# Design review: a nanobody against a Burkholderiales cellulose synthase

The target was a protein annotated as a cellulose synthase from Burkholderiales, and the sequence used may be a single domain of it.

Target sequence: MNIIGHIQAFGEKLAVVEQHARGFTRYDCVSENGEPWGTLSKILPGVKLAPGEVLIKTYSENEPFRQPLLDSGLFEDTGRRVPSGFIDLEVWRRRQ

Starting nanobody: EVQLVESGGGLVQAGGSLRLSCVASGITLDENILAWYRQPPGNERDWVATIAGDLSLYADSVKGRFTVSRDNAKNTLYLQMNSLEPEDTATYYCWDQETKIWGQGTLVTVSS

The predicted pose of the binder on its target:
Amino acid sequence: MNIIGHIQAFGEKLAVVEQHARGFTRYDCVSENGEPWGTLSKILPGVKLAPGEVLIKTYSENEPFRQPLLDSGLFEDTGRRVPSGFIDLEVWRRRQ
Amino acid sequence: EVQLVESGGGLVQAGGSLRLSCVASGITLDENILAWYRQPPGNERDWVATIAGDLSLYADSVKGRFTVSRDNAKNTLYLQMNSLEPEDTATYYCWDQETKIWGQGTLVTVSS
Repeated sequence: MNIIGHIQAFGEKLAVVEQHARGFTRYDCVSENGEPWGTLSKILPGVKLAPGEVLIKTYSENEPFRQPLLDSGLFEDTGRRVPSGFIDLEVWRRRQ
Repeated sequence: EVQLVESGGGLVQAGGSLRLSCVASGITLDENILAWYRQPPGNERDWVATIAGDLSLYADSVKGRFTVSRDNAKNTLYLQMNSLEPEDTATYYCWDQETKIWGQGTLVTVSS
């Protein structure tokens, strides 16, 4: 589990947390003190992803995270989208 | 169905200790960011502690007194509460960040 950077969202400085477990990588936001703010990623085992790619939730309560995450330089949007129910998940790539 | 069930609450004297448990079903806790919150009587829910992988983080009011941990084999989150004060009286909830599911809570009452 690593803090890979910070963003400004909801009027707060939030840490972006990366965790590798069971063959998957996930991303979450917590406050500087550690209060949970949201899960950024979605794990769908049946979806083929290249190394370093991740499915990002950008809808509903996650909408305010989207632009700050892209502005942070931690990720790039690959342009690929994956359907999940009535919404699309975005395929992003972790930089560096 | 995803469920979180807290237990271990009760009445304890100031200076005492309690260990709370939160058993999960329908999800595997070992990868999730998990937290304890508490709601004092007549007040809003307050963040207490977070566990993320090997990292444990605490609200200032409980640092040094409370320890969060997990047992992945039992799919259980724990909160060890030491040096309890009357101000720690609350219903304690576990929470999973990914699913946004709350448990039903377990009441801790700390008497002077």

All structures, contacts and binding outcomes here came from prediction, and none was measured. Residues are numbered sequentially along each chain, without an antibody numbering scheme.

The site combined strand residues of the target, including Q19, A21, R26 and D28, with loop residues such as M1, R22 and the stretch from N33 to P36. In the starting nanobody, CDR1 reached from target R22 across to P36. CDR2 met target M1, Q19 and G34, framework residues Y37 and W47 lay against target E35, and CDR3 contacted target R26, D28, E61 and P36 through T39. Each mutant was compared with its parent, the best design at that point.

## 1. W95I

The CDR3 change W95I was predicted to diminish binding and was dropped. The tryptophan had rested against target P36, whereas isoleucine found no lasting contact. Binder Q97 also lost its hydrogen bonds to target D28 and the W37 backbone, so the cost may have come partly from unsettling the neighboring stretch of CDR3.

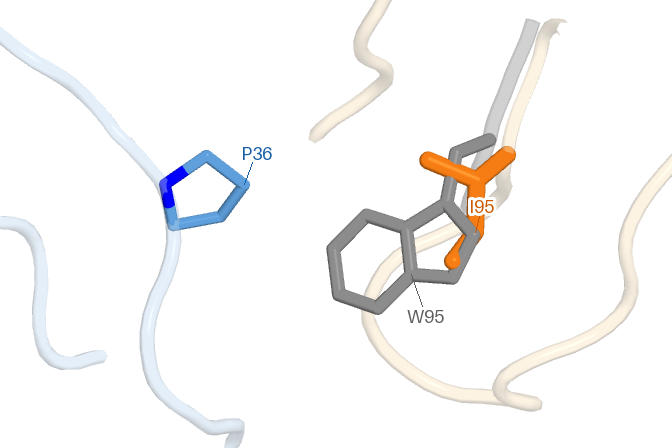
W95I beside target P36, with the old side chain in gray, the new one in orange and the target in blue. The close-ups each come from a single predicted structure, whose polar contacts are dashed; the discussion ignores those that don't recur across predictions.

## 2. Y58R

With Y58R in CDR2, predicted binding was about the same, and the parent stayed. Tyrosine and arginine both only grazed target N33, so the added charge apparently had no partner within reach.

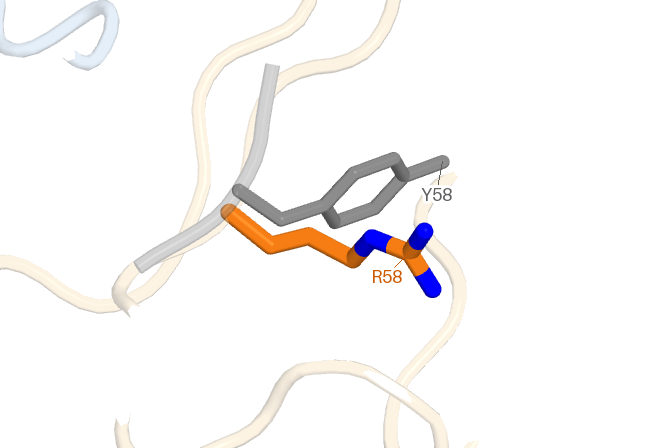
The Y58R change, with no target residue near enough to be drawn.

## 3. A35I

A35I, in CDR1, was computed to be highly unfavorable and was discarded. Alanine had sat against target P36, and with isoleucine the nanobody could not be placed reliably on the target. The space beside the proline was probably too tight for a larger, branched side chain.

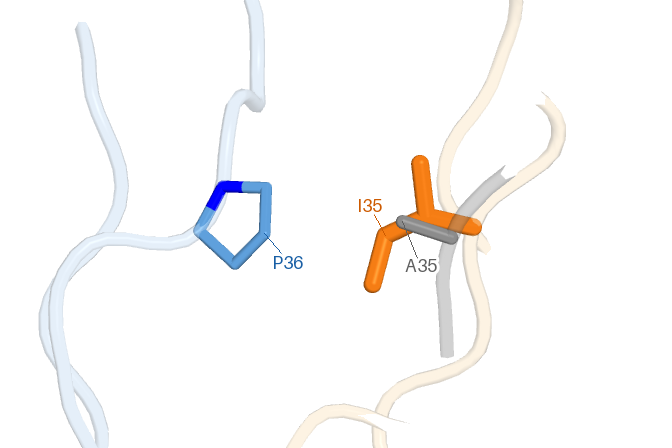
The A35I change beside target P36.

## 4. E31I

The CDR1 mutant E31I came out ahead in the prediction and became the parent. Glutamate had contacted target A21 and formed a salt bridge with R22. Isoleucine kept the A21 contact and the backbone hydrogen bond to target Q19, but leaned on R26 in place of R22. Nonpolar packing against alanine and the carbon portion of an arginine side chain seems to have been worth more than that salt bridge.

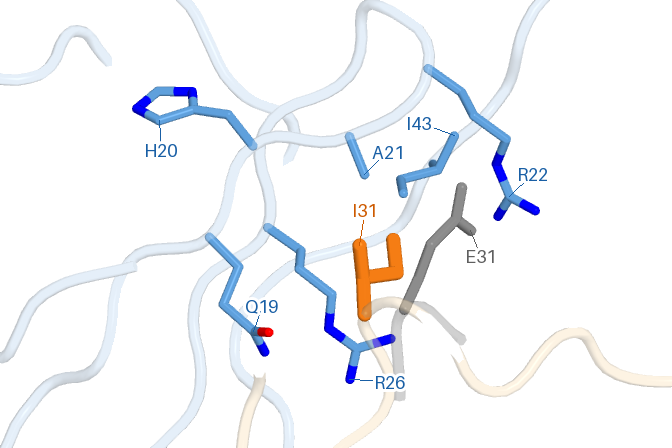
E31I among target Q19, A21, R22 and R26.

## 5. T50A

Predicted binding was much weaker with T50A in CDR2, so threonine stayed. Its hydrogen bond to the backbone of target G34 gave way to an alanine contact with P36. Binder I31 also lost its Q19 bond and its packing against target A21 and R26. New contacts from binder D30, I31 and W47 to target R22, R26 and P36, respectively, did not compensate. The spread of these effects suggests that the threonine hydroxyl helped align the whole interface.

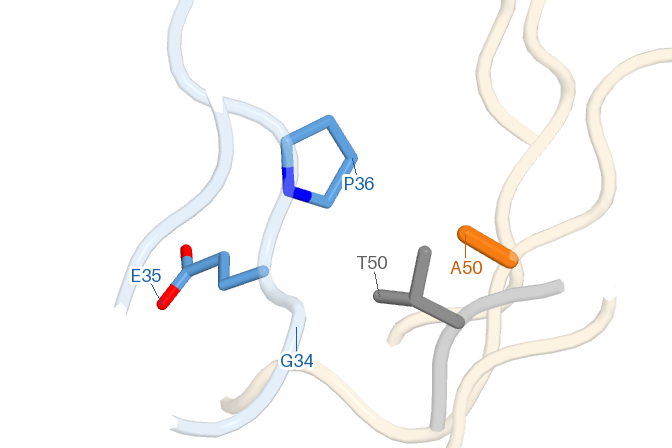
T50A next to target G34, E35 and P36.

## 6. T28W

T28W in CDR1 left predicted binding essentially unchanged and was not kept. Threonine had only brushed target R22, while tryptophan lay against both R22 and F24. Meanwhile, binder I33 lost contact with target P36, and binder Y37 lost its hydrogen bond to target E35. The gains and losses may have cancelled, or each may have mattered little.

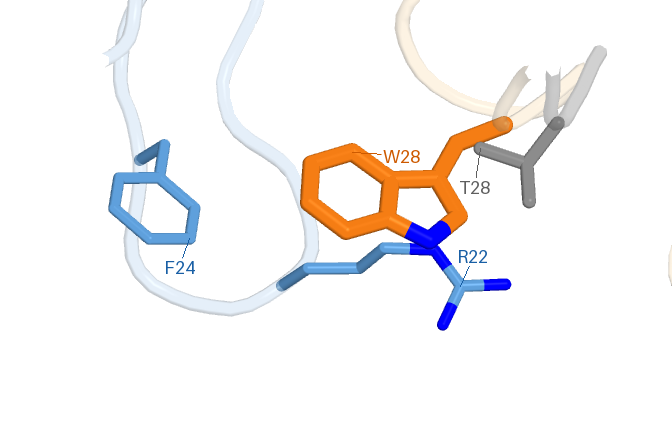
T28W with target R22 and F24.

## 7. A52R

The CDR2 mutant A52R came out far behind in the prediction and was set aside. Alanine had touched target M1, but the arginine mutant gave no dependable binding arrangement. A long, charged side chain was probably hard to accommodate against the nearby strands, which carry the nonpolar target residues V17 and V30.

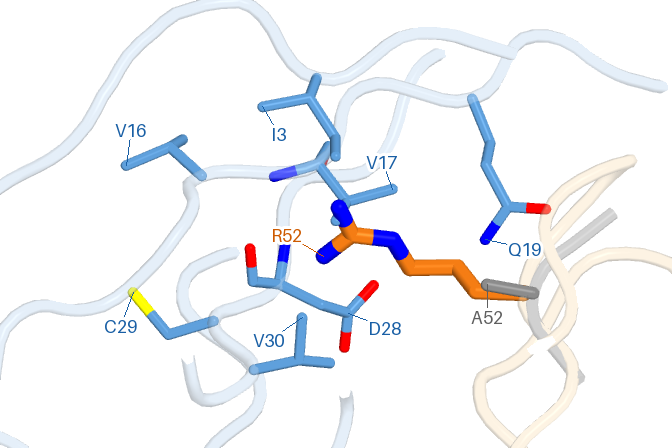
A52R overlaid on the parent's pose, near target V17, Q19, D28 and V30.

## 8. Y58L

Y58L was computed to be neutral, and tyrosine was retained. Leucine, like the tyrosine and arginine before it, made only glancing contact with target N33. Since aromatic, charged and aliphatic side chains behaved alike, this CDR2 position appeared to contribute little to the interface.

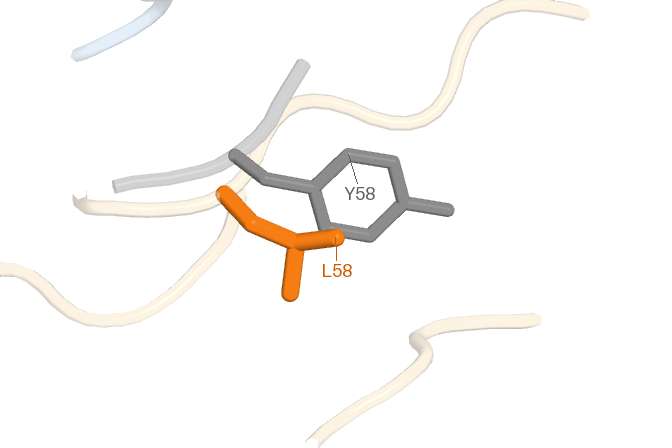
The Y58L change, with no target residue close enough to show.

## 9. T50R

T50R was predicted to diminish binding sharply and was not carried forward. The parent's threonine had hydrogen bonded to the backbone of target G34, whereas the mutant yielded no trustworthy complex. Both alanine and arginine removed the hydroxyl, which supports a need for that short-range bond, and arginine may also have crowded the target loop.

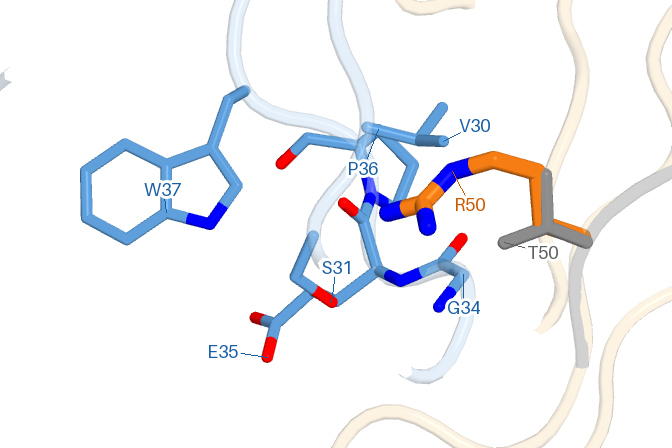
T50R overlaid on the parent's pose, near target V30, G34, E35 and P36.

## 10. L57T

The CDR2 mutant L57T came out level with the parent in the prediction, so leucine remained. Both side chains rested against target G34. Glycine offers only backbone to lean on, and a smaller, more polar residue apparently served equally well.

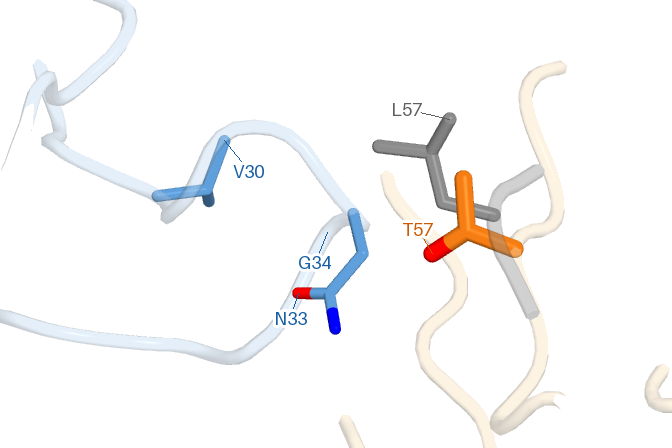
L57T near target V30, N33 and G34.

## 11. G53I

Predicted binding hardly moved with G53I in CDR2, and the change was not adopted. Isoleucine preserved glycine's backbone hydrogen bond to target Q19 and added packing against the same residue, while binder D54 gained a hydrogen bond to the backbone of target M1. There was evidently room for a side chain, but the contacts do not explain why these additions brought no benefit.

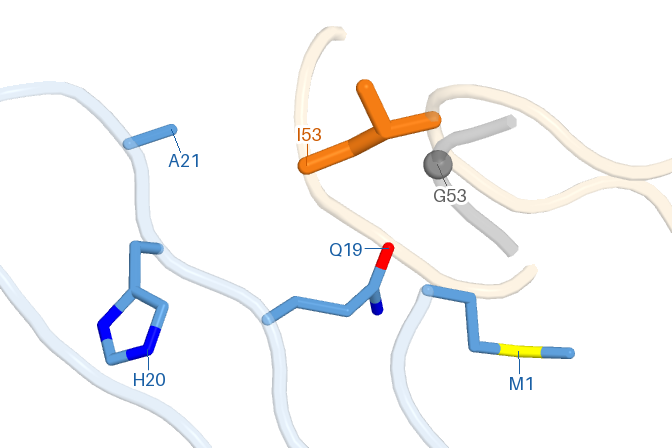
G53I with target M1, Q19, H20 and A21.

## 12. D54M

D54M, also in CDR2, made no appreciable difference to predicted binding, and the parent stood. Aspartate and methionine each just skimmed target M1. Exchanging a charge for a nonpolar chain probably mattered little because neither was really engaged.

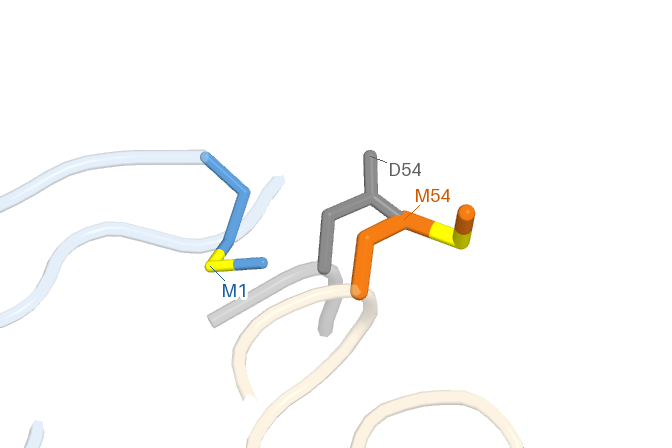
The D54M change near target M1.

## 13. A35S

A35S was computed to be unfavorable, so alanine was kept. Serine still met target P36, but binder I33 lost its contact with that proline and binder Y37 lost its hydrogen bond to target E35. The same losses had accompanied the neutral T28W, so they may not be the whole explanation. Taken with A35I, the result suggests that this position needed to be both small and nonpolar.

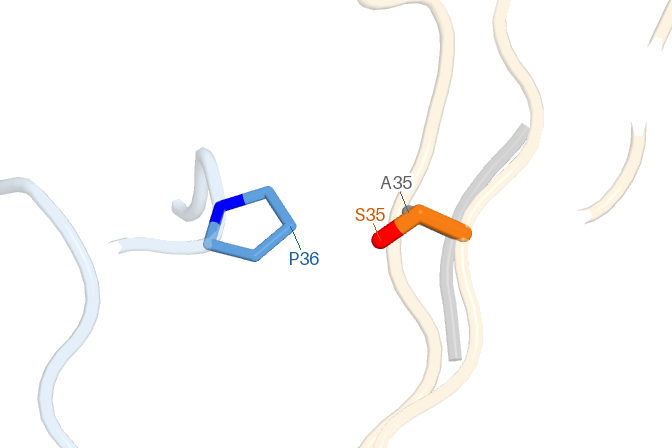
The A35S change beside target P36.

## 14. W95L

For W95L, predicted binding was about equal to the parent's, and tryptophan stayed. Close packing against target P36 became a marginal touch, and binder I33 also lost its P36 contact. The large ring therefore seemed dispensable. Unlike W95I, this change cost binder Q97 no hydrogen bonds, which may explain the different outcomes, although the two mutants had different parents.

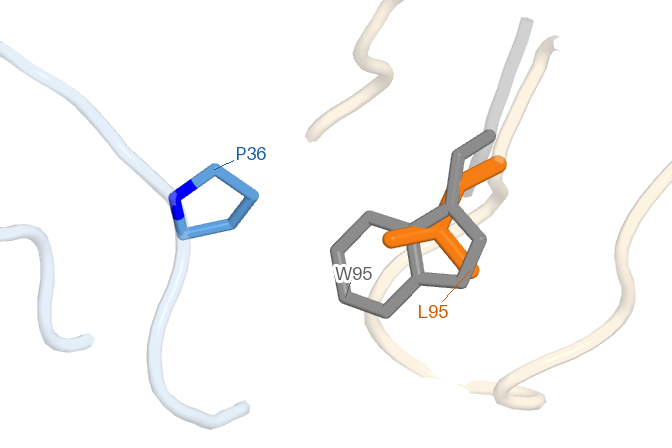
The W95L change beside target P36.

## 15. I33V

The CDR1 change I33V was predicted to boost binding and joined E31I in the parent. Isoleucine had contacted target D28 and P36, while valine, one carbon smaller, contacted only D28. The contacts alone do not account for the gain, though the shorter side chain may have fitted with less strain.

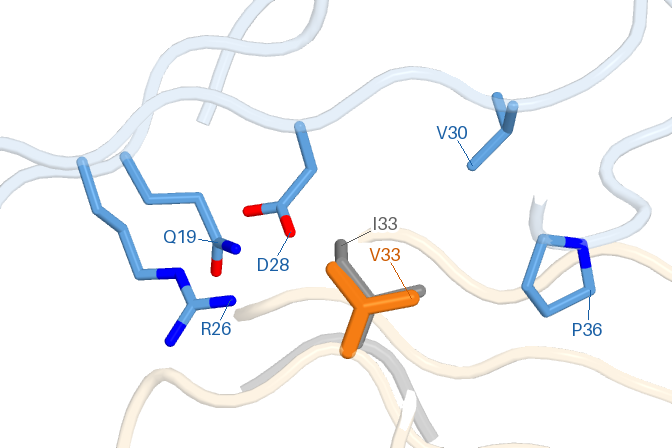
I33V among target Q19, R26, D28, V30 and P36.

## 16. A52I

Predicted binding was stronger with A52I, and this mutant became the parent. Alanine by then barely reached target M1 and Q19, whereas isoleucine settled against V17, Q19 and V30. The gain came even though binder Y37 lost both its hydrogen bond and its packing with target E35. The two valines probably offered a hydrophobic patch that alanine was too short to cover and that arginine suited poorly.

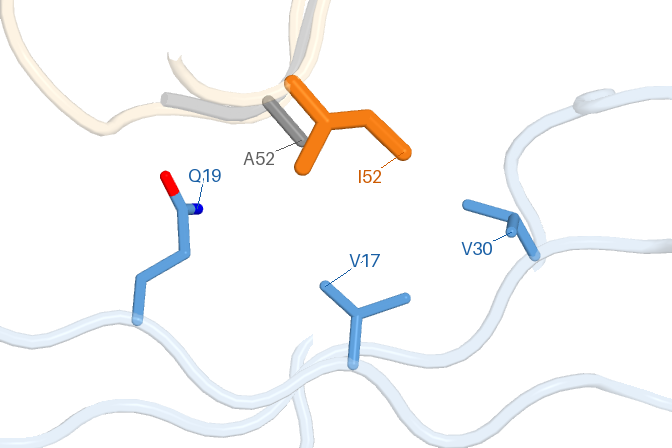
A52I with target V17, Q19 and V30.

## 17. T28D

T28D in CDR1 was computed to be roughly neutral and was left out. Where threonine had scarcely met target R22, aspartate formed a salt bridge with it, and binder N32 gained a hydrogen bond to target R26. As with tryptophan here, extra contacts brought no advantage, perhaps because the position lay at the rim, where water competes for interactions.

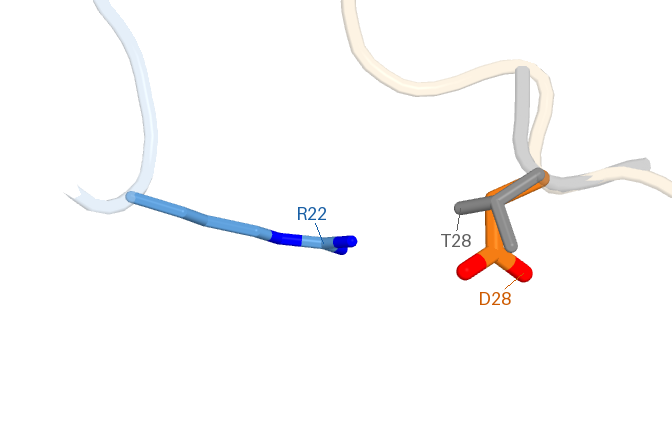
The binder's T28D change beside target R22.

## The final design and what the predictions favor

The best design combined E31I, I33V and A52I. Its predicted binding was far stronger than that of the starting nanobody, and its interface was modelled with confidence.

Final nanobody: EVQLVESGGGLVQAGGSLRLSCVASGITLDINVLAWYRQPPGNERDWVATIIGDLSLYADSVKGRFTVSRDNAKNTLYLQMNSLEPEDTATYYCWDQETKIWGQGTLVTVSS

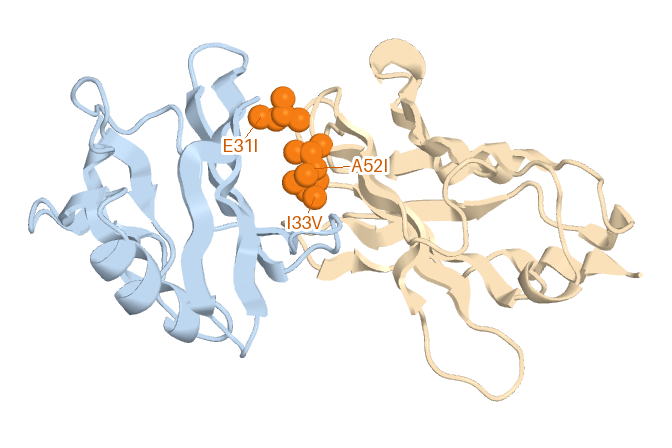
The whole final complex, with the target in pale blue, the binder in pale orange and the side chains that differ from the start as orange spheres.

The predictions favor a close fit around the target loop from N33 to P36. On the binder, this means threonine at 50 to hydrogen bond with the target G34 backbone, and alanine at 35 against target P36. Against the target's strands, they favor medium-sized nonpolar side chains: isoleucine at 31 on target A21 and R26, isoleucine at 52 on target V17, Q19 and V30, and valine at 33, which touched both target D28 and P36 in the final model.

Position 95 accepted tryptophan or leucine, with the nearby Q97 hydrogen bonds possibly the thing to protect. The final interface also included salt bridges from binder D30 to target R22 and from binder E98 to target R26, plus packing by binder W47, L55 and K100. None of these five was changed, nor was Q97, so their individual importance is untested.

The predictions argue against added bulk or polarity at binder position 35, loss of the threonine at 50, arginine at 52 and isoleucine at 95. Binder positions 28, 53, 54, 57 and 58 tolerated the changes tried but offered no predicted gain, even where new contacts formed.